A phenylalanine on one helix, next to a stretch of strands, is the landmark of this site on the bacterial excinuclease ABC C subunit domain protein. The binder was a 126-residue nanobody, numbered sequentially rather than by an antibody scheme. All structures and binding outcomes were computational estimates, and none was measured.

Target sequence: MSPRRDWNVYMIRCTDGSLYTGIATDVQRRFREHRSGGVRAAKYFRGHHPEGIVFSRKVGSRRSALMVEAKIKKASKQVKEALIADPPLIDPWMPTGCKG

Starting nanobody: QVQLVESGGGLVQAGGSLRLSCAASGRTSNLLAMGWFRQAPGKEREIVGAIDLVTGRTYYADSVRGRVTISRDYAQNTVYLQMNSLKPEDTAVYYCAAIETGVVLGGRFRLRPDYWGQGTQVTVSS

Each round applied several swaps to the current lead, initially the starting nanobody. Residues are the binder's unless marked as the target's.

## Round 1

The swaps were Ser29 to Arg, Leu31 to Phe and Gly102 to Arg. In CDR1, Ser29 had grazed target Asp26 and Gln28, and the Leu31 backbone had hydrogen-bonded to that glutamine. Gly102 in CDR3 had brushed target Val54 to Ser56. In the prediction, this mutant looked like a step backward. It had no reliable pose, possibly because the larger side chains crowded the interface.

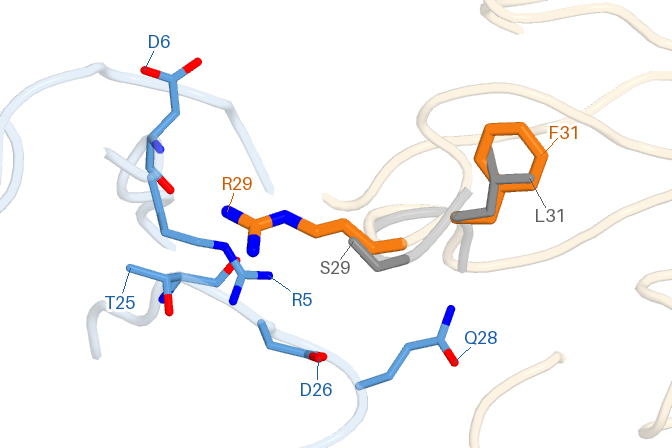
Ser29 to Arg and Leu31 to Phe, overlaid on the earlier pose near target Asp26 and Gln28, with old side chains gray, new ones orange and target residues blue. Dashes in these pictures mark polar contacts in a single prediction; the text counts only contacts that most of the models share.

## Round 2

Ser29 to Tyr came with Arg57 to Leu and Arg112 to Lys. Ser29 had made only light contact, whereas Arg57 in CDR2 had formed a salt bridge with target Glu51, and Arg112 in CDR3 had paired with target Asp86 and rested on Pro87. Predicted affinity decreased. The variant could not be placed with confidence, leaving the cause open.

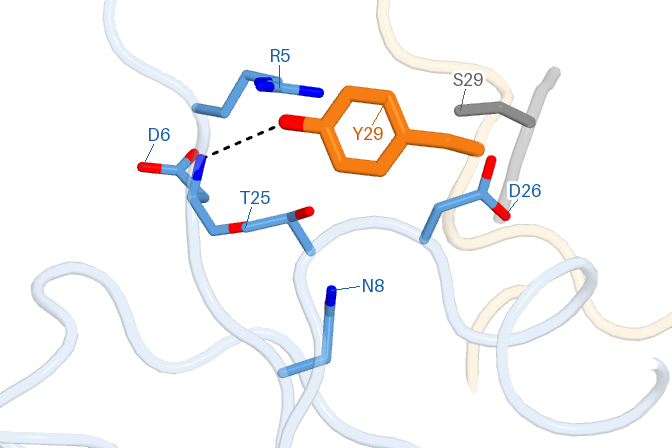
Ser29 to Tyr near target Arg5, Thr25 and Asp26.

## Round 3

This round combined Leu32 to Lys, Arg110 to Leu and Arg112 to Glu. Leu32 had packed against target Ile53, Arg110 had hydrogen-bonded to the target Ala85 backbone, and Arg112 had bridged to target Asp86. Modelled binding deteriorated, and no dependable pose emerged. A charge against isoleucine and an acid facing aspartate were both plausible liabilities.

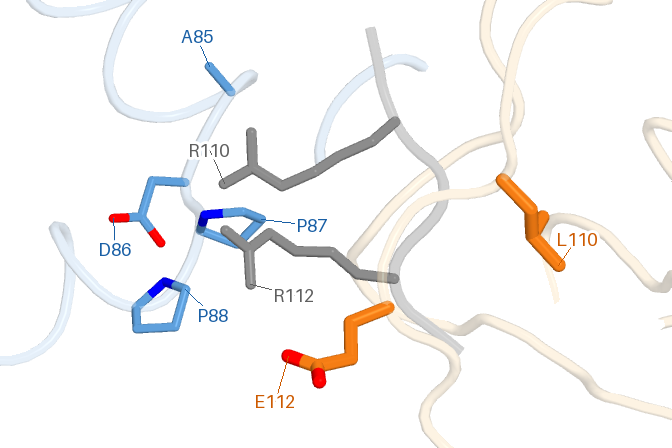
Arg112 to Glu and Arg110 to Leu, overlaid on the earlier pose near target Ala85, Asp86 and Pro87.

## Round 4

CDR3 received Glu100 to Ser, Gly102 to His and Arg110 to Gly. The first two positions had lightly touched the target strand around Ser56, and Arg110 had bonded to target Ala85. The association was predicted to be weaker than the current lead's. The pose was unresolved, though glycine could not have supplied arginine's side-chain hydrogen bond.

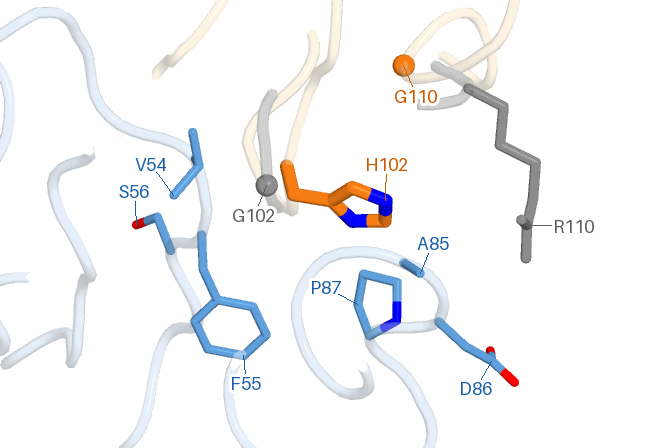
Gly102 to His and Arg110 to Gly near target Val54 to Ser56 and Ala85.

## Round 5

The swaps were Ser29 to Ala, Leu31 to Ile and Arg108 to Ile. Ser29 and Leu31 had adjoined target Gln28, while Arg108 had sat near the like charge of target Arg13. Computationally, the mutant was a setback, with no trustworthy pose. Any relief of charge repulsion was apparently not enough.

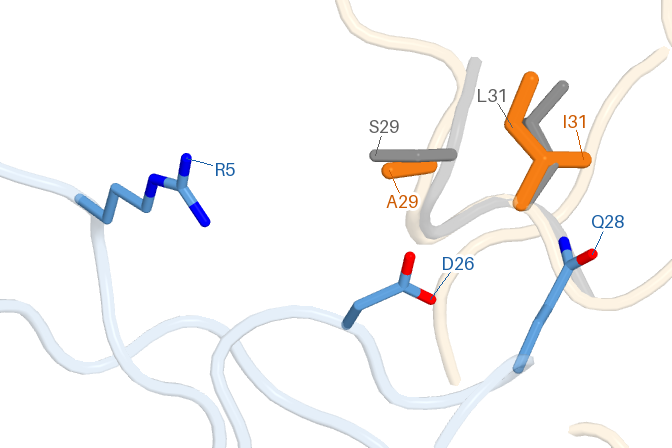
Ser29 to Ala and Leu31 to Ile near target Asp26 and Gln28.

## Round 6

Arg27 to Lys was joined by Ser29 to Asp and Arg112 to Phe. The arginines had formed salt bridges with target Asp6 and Asp86, respectively, and Ser29 had skimmed target Asp26. Expected affinity fell, and the placement was uncertain. Losing the charge at 112 or setting an acid beside target Asp26 may have contributed.

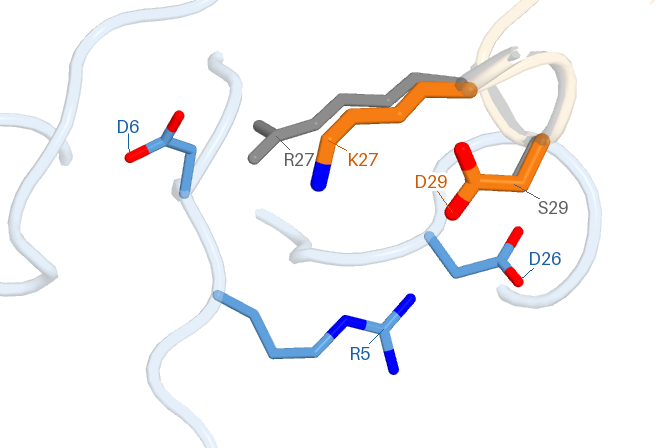
Ser29 to Asp and Arg27 to Lys, overlaid on the earlier pose near target Arg5, Asp6 and Asp26.

## Round 7

This variant carried Thr55 to Ile, Val104 to Ile and Gly107 to Asn. Thr55 in CDR2 had leaned on target Phe31, Val104 had grazed target Ile84, and Gly107 had lacked a steady partner. Predicted binding worsened, without a settled pose. The earlier contacts offered no clear explanation.

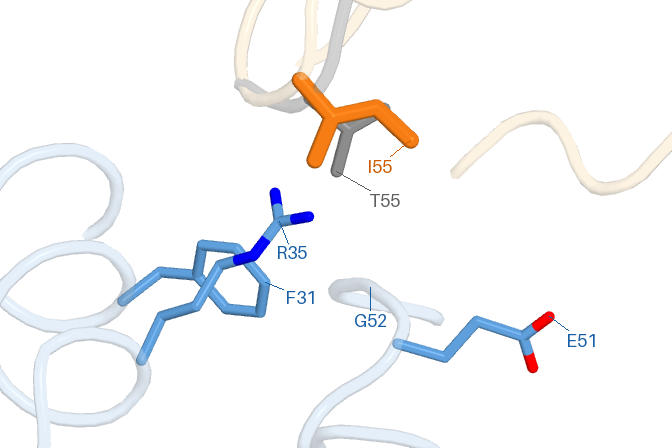
Thr55 to Ile near target Phe31, Arg35 and Glu51.

## Round 8

The swaps were Ser29 to Leu, Leu32 to Trp and Arg110 to Gln. Ser29 had lain at the edge of target Gln28, Leu32 against target Ile53, and Arg110 at the target Ala85 backbone. The modelled interaction was weaker than in the current lead, and no firm pose was found. Tryptophan may have been too large for a space that suited leucine.

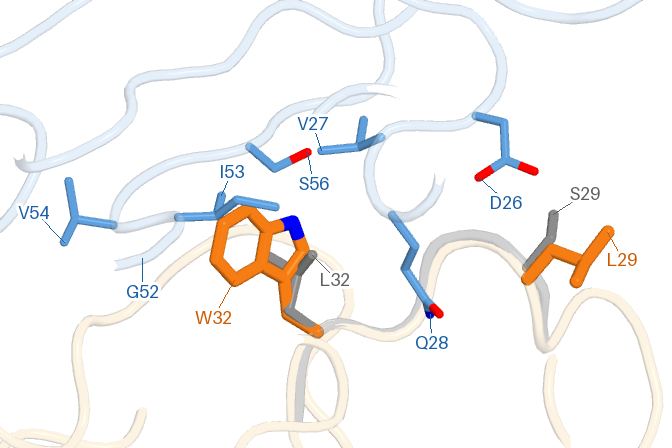
Leu32 to Trp and Ser29 to Leu, overlaid on the earlier pose near target Gln28 and Ile53.

## Round 9

Thr55 to Ile was combined with Glu100 to Val and Phe109 to Leu. Thr55 had met target Phe31, Glu100 had just reached target Ser56, and Phe109 had made no consistent contact. The prediction marked a step backward, with no reliable pose. Ile55 was shared with round 7, hinting that extra hydrophobic bulk did not suit this position.

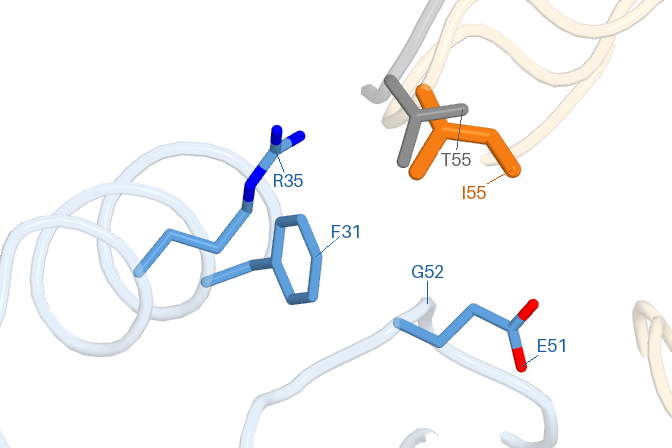
Thr55 to Ile beside target Phe31, Arg35 and Gly52.

## Round 10

This round made Arg27 to Glu, Ser29 to Asn and Glu100 to Val. Arg27 had paired with target Asp6, while Ser29 had grazed target Asp26 and Gln28, and Glu100 target Ser56. Predicted affinity increased, and the variant became the current lead.

Glu27 formed a salt bridge with target Lys58, and Asn29 hydrogen-bonded to the target Thr25 backbone. Val100 still only brushed target Ser56, but Thr101 and Val103 gained backbone-to-backbone hydrogen bonds with target Ser56 and Ile53, and Leu105 packed against target Glu51. Arg57 lost its salt bridge. The strand-like pairing of CDR3 probably helped, although no single swap could be credited, and Val100 had also appeared in round 9.

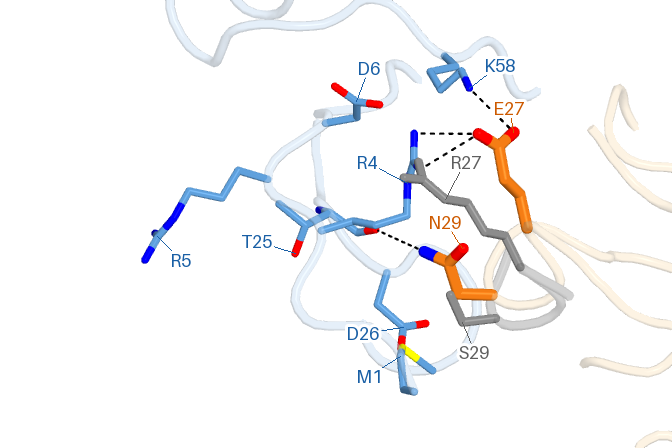
Ser29 to Asn and Arg27 to Glu near target Asp6, Thr25 and Lys58.

## Round 11

The swaps were Asn30 to Leu, Val54 to Leu and Thr101 to Ser. Asn30 had hydrogen-bonded to target Asn8, and Val54 had nestled among target Gln28, Phe31 and Ile53. Thr101 had bonded to target Ser56 and rested on Pro87. Modelled binding improved, and all three swaps were kept.

Leu54 and Ser101 retained their predecessors' partners, while Leu30 only grazed target Asn8 and Gln28. Asn29 traded target Thr25 for a backbone hydrogen bond to target Gln28, and Arg112 left target Pro87. The longer Leu54 may have filled the largely hydrophobic patch better, though its effect was not isolated.

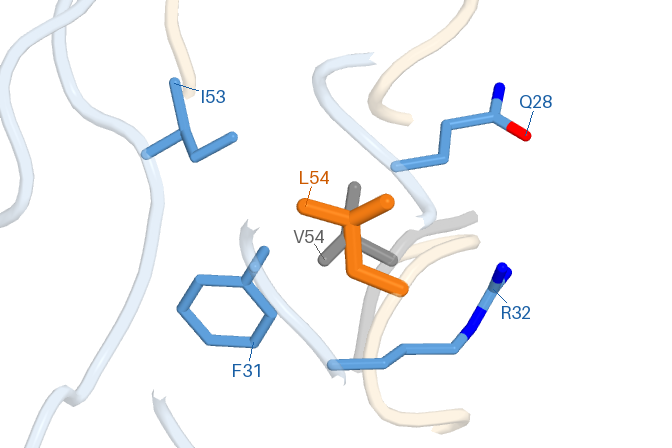
Val54 to Leu among target Gln28, Phe31 and Ile53.

## Round 12

Leu30 to Thr came with Thr55 to Tyr and Gly102 to Tyr. Leu30 had skimmed target Asn8 and Gln28, Thr55 had packed against target Phe31, and Gly102 had lain along target Ile53 to Ser56. The association was predicted to be far weaker than the current lead's, with no credible pose. A ring at 102 may have obstructed the backbone pairing on either side.

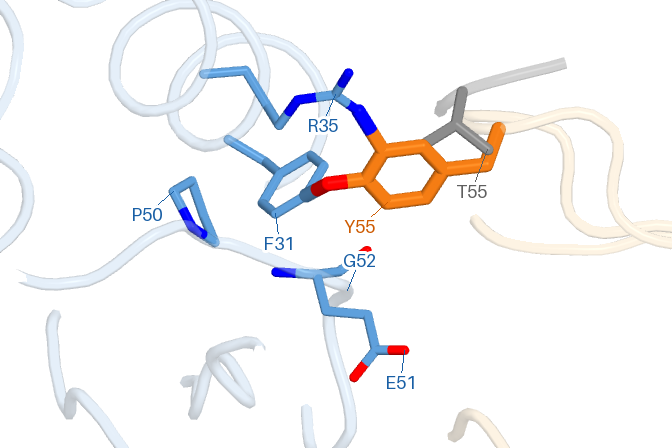
Thr55 to Tyr near target Phe31, Arg35 and Glu51.

## Round 13

The swaps were Leu53 to Ile, Thr55 to Asn and Ser101 to Tyr. Leu53 had lacked a stable contact, Thr55 had touched target Phe31, and Ser101 had engaged target Ser56 and Pro87. In the model, this was a large step backward, and the pose was undetermined. The space that took serine or threonine at 101 may not have admitted tyrosine.

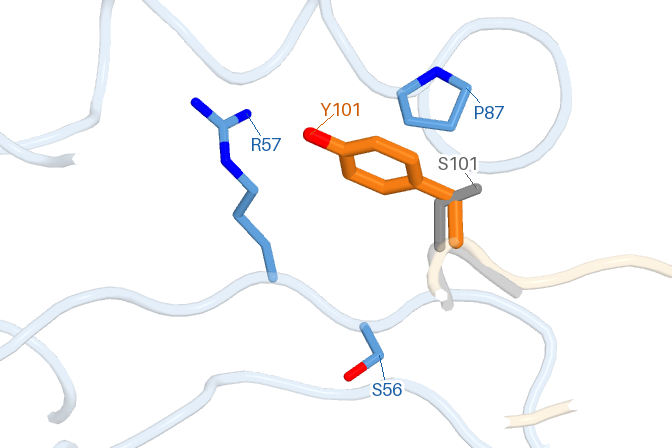
Ser101 to Tyr near target Ser56, Arg57 and Pro87.

## Round 14

This variant combined Leu30 to Asp, Arg57 to Phe and Val100 to Asp. The old residues had only brushed the target, at Asn8 and Gln28, Glu51, and Ser56, respectively. Computed affinity dropped sharply, and no convincing pose remained. Such light contacts did not account for the size of the loss.

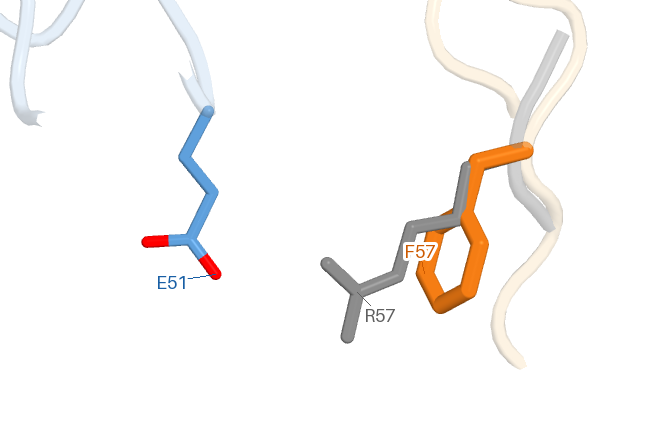
Arg57 to Phe, overlaid on the earlier pose near target Glu51.

## Round 15

The swaps were Arg57 to Lys, Ile99 to Val and Val104 to Leu. Arg57 had grazed target Glu51 and Val104 target Ile84, while Ile99 had no regular partner. Predicted binding improved, making this the current lead.

None of the new side chains touched the target steadily. However, Leu105 gained packing against target Arg13 and Val54, and Arg112 returned to target Pro87. The benefit was probably indirect, through a better-seated CDR3.

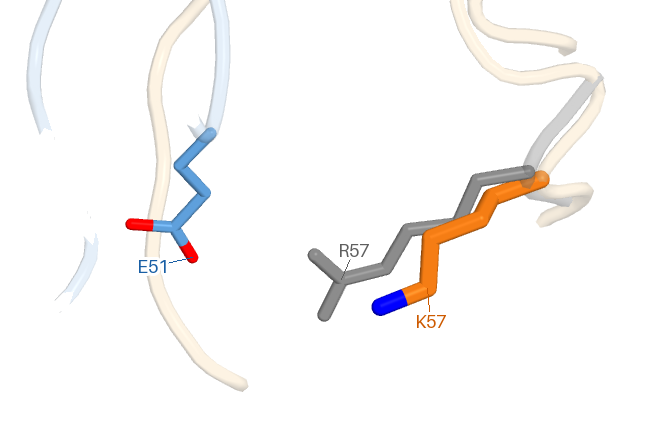
Arg57 to Lys near target Glu51.

## Round 16

Leu31 to Thr was joined by Val100 to Tyr and Ser101 to Asn. The Leu31 backbone had bonded to target Gln28, Val100 had skimmed target Ser56, and Ser101 had bonded to that serine and packed against target Pro87. The modelled interaction was much weaker than in the current lead, without a secure pose. Larger side chains at 100 and 101 may have disturbed the strand pairing.

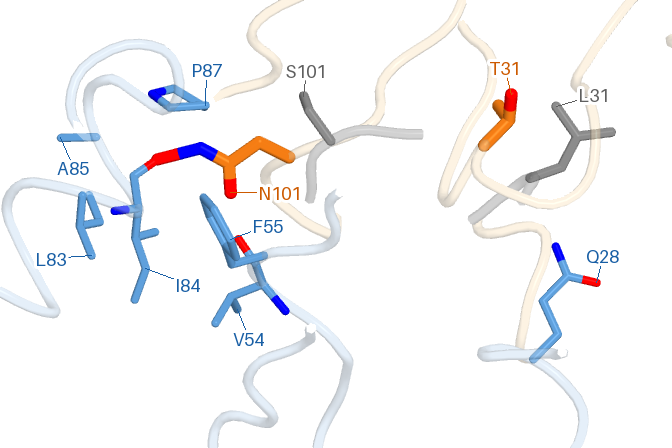
Ser101 to Asn and Leu31 to Thr near target Gln28, Phe55 and Pro87.

## Round 17

The swaps were Thr28 to Ile, Leu54 to Gly and Thr55 to Pro. The Thr28 backbone had bonded to target Gln28, and Leu54 had packed against target Gln28, Phe31 and Ile53. Thr55 now lay loosely by target Phe31, Arg35 and Glu51. The prediction showed a major setback and no reliable pose. Glycine would have emptied the hydrophobic patch, and proline may have distorted CDR2.

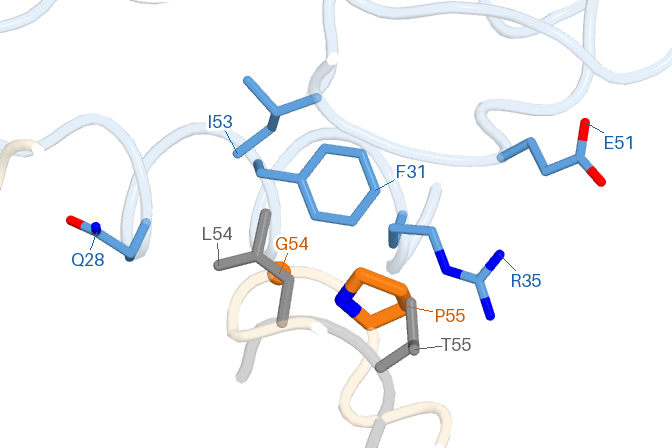
Leu54 to Gly and Thr55 to Pro, near target Gln28, Phe31 and Ile53.

## Round 18

Thr28 to Ile came with Thr55 to Ser and Gly102 to Ala. Thr28 had made a backbone bond to target Gln28, Thr55 had lightly touched target Phe31, Arg35 and Glu51, and Gly102 had skirted target Ile53 to Ser56. Expected affinity decreased steeply, and the complex could not be confidently modelled. Even a methyl group at 102 may have been too much, though the other swaps could equally have been responsible.

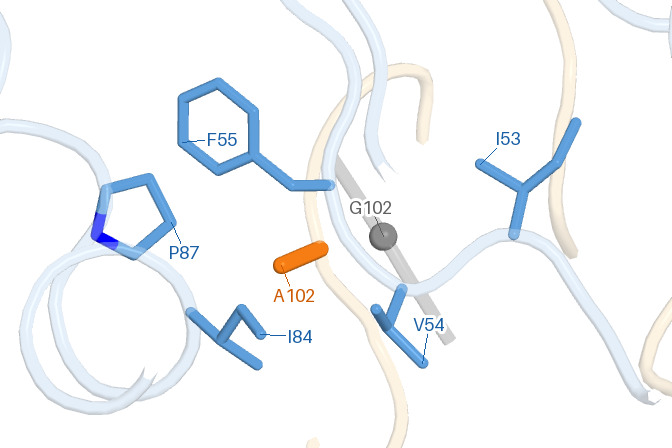
Gly102 to Ala near target Ile53, Val54 and Phe55.

## What the predictions favored

The best design came from round 15 and carried the swaps of rounds 10, 11 and 15. Its predicted binding was far better than the starting nanobody's, with moderate confidence in the interface.

Final sequence: QVQLVESGGGLVQAGGSLRLSCAASGETNLLLAMGWFRQAPGKEREIVGAIDLLTGKTYYADSVRGRVTISRDYAQNTVYLQMNSLKPEDTAVYYCAAVVSGVLLGGRFRLRPDYWGQGTQVTVSS

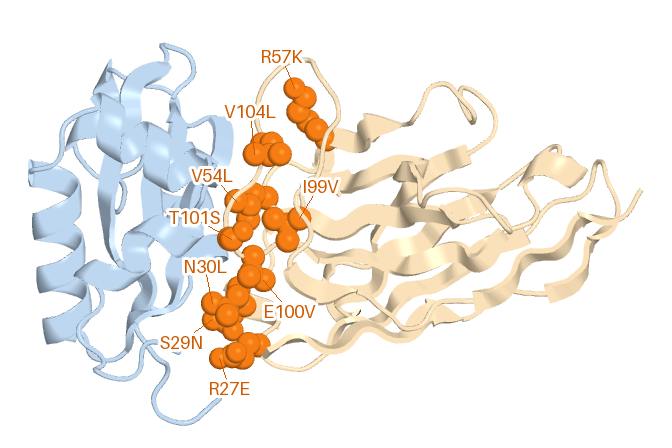
The final complex, with the target pale blue, the binder pale orange and side chains that differ from the start as orange spheres.

The predictions favored a CDR3 paired along the target strand, with the Ser101 and Val103 backbones bonded to target Ser56 and Ile53. This went with a small residue at 101 and glycine at 102. Aliphatic side chains supplied the packing: Leu32 on target Ile53, Leu54 on target Gln28, Phe31 and Ile53, and Leu105 on target Arg13, Glu51, Gly52 and Val54.

In CDR1, the backbones of Thr28, Asn29 and Leu31 held target Gln28, and Asn29 also packed against target Arg5. An acid at 27 paired with target Lys58, despite lying near target Asp6. At the other side of the site, Arg112 hydrogen-bonded to the target Ile84 and Ala85 backbones and rested on target Pro87.

The predictions disfavored enlarging Gly102, placing bulky residues at 101, stripping the side chain from 54, and replacing Leu31, Leu32, Thr55, Arg110 or Arg112. Because swaps always came in groups, these cautions are inferences rather than isolated effects.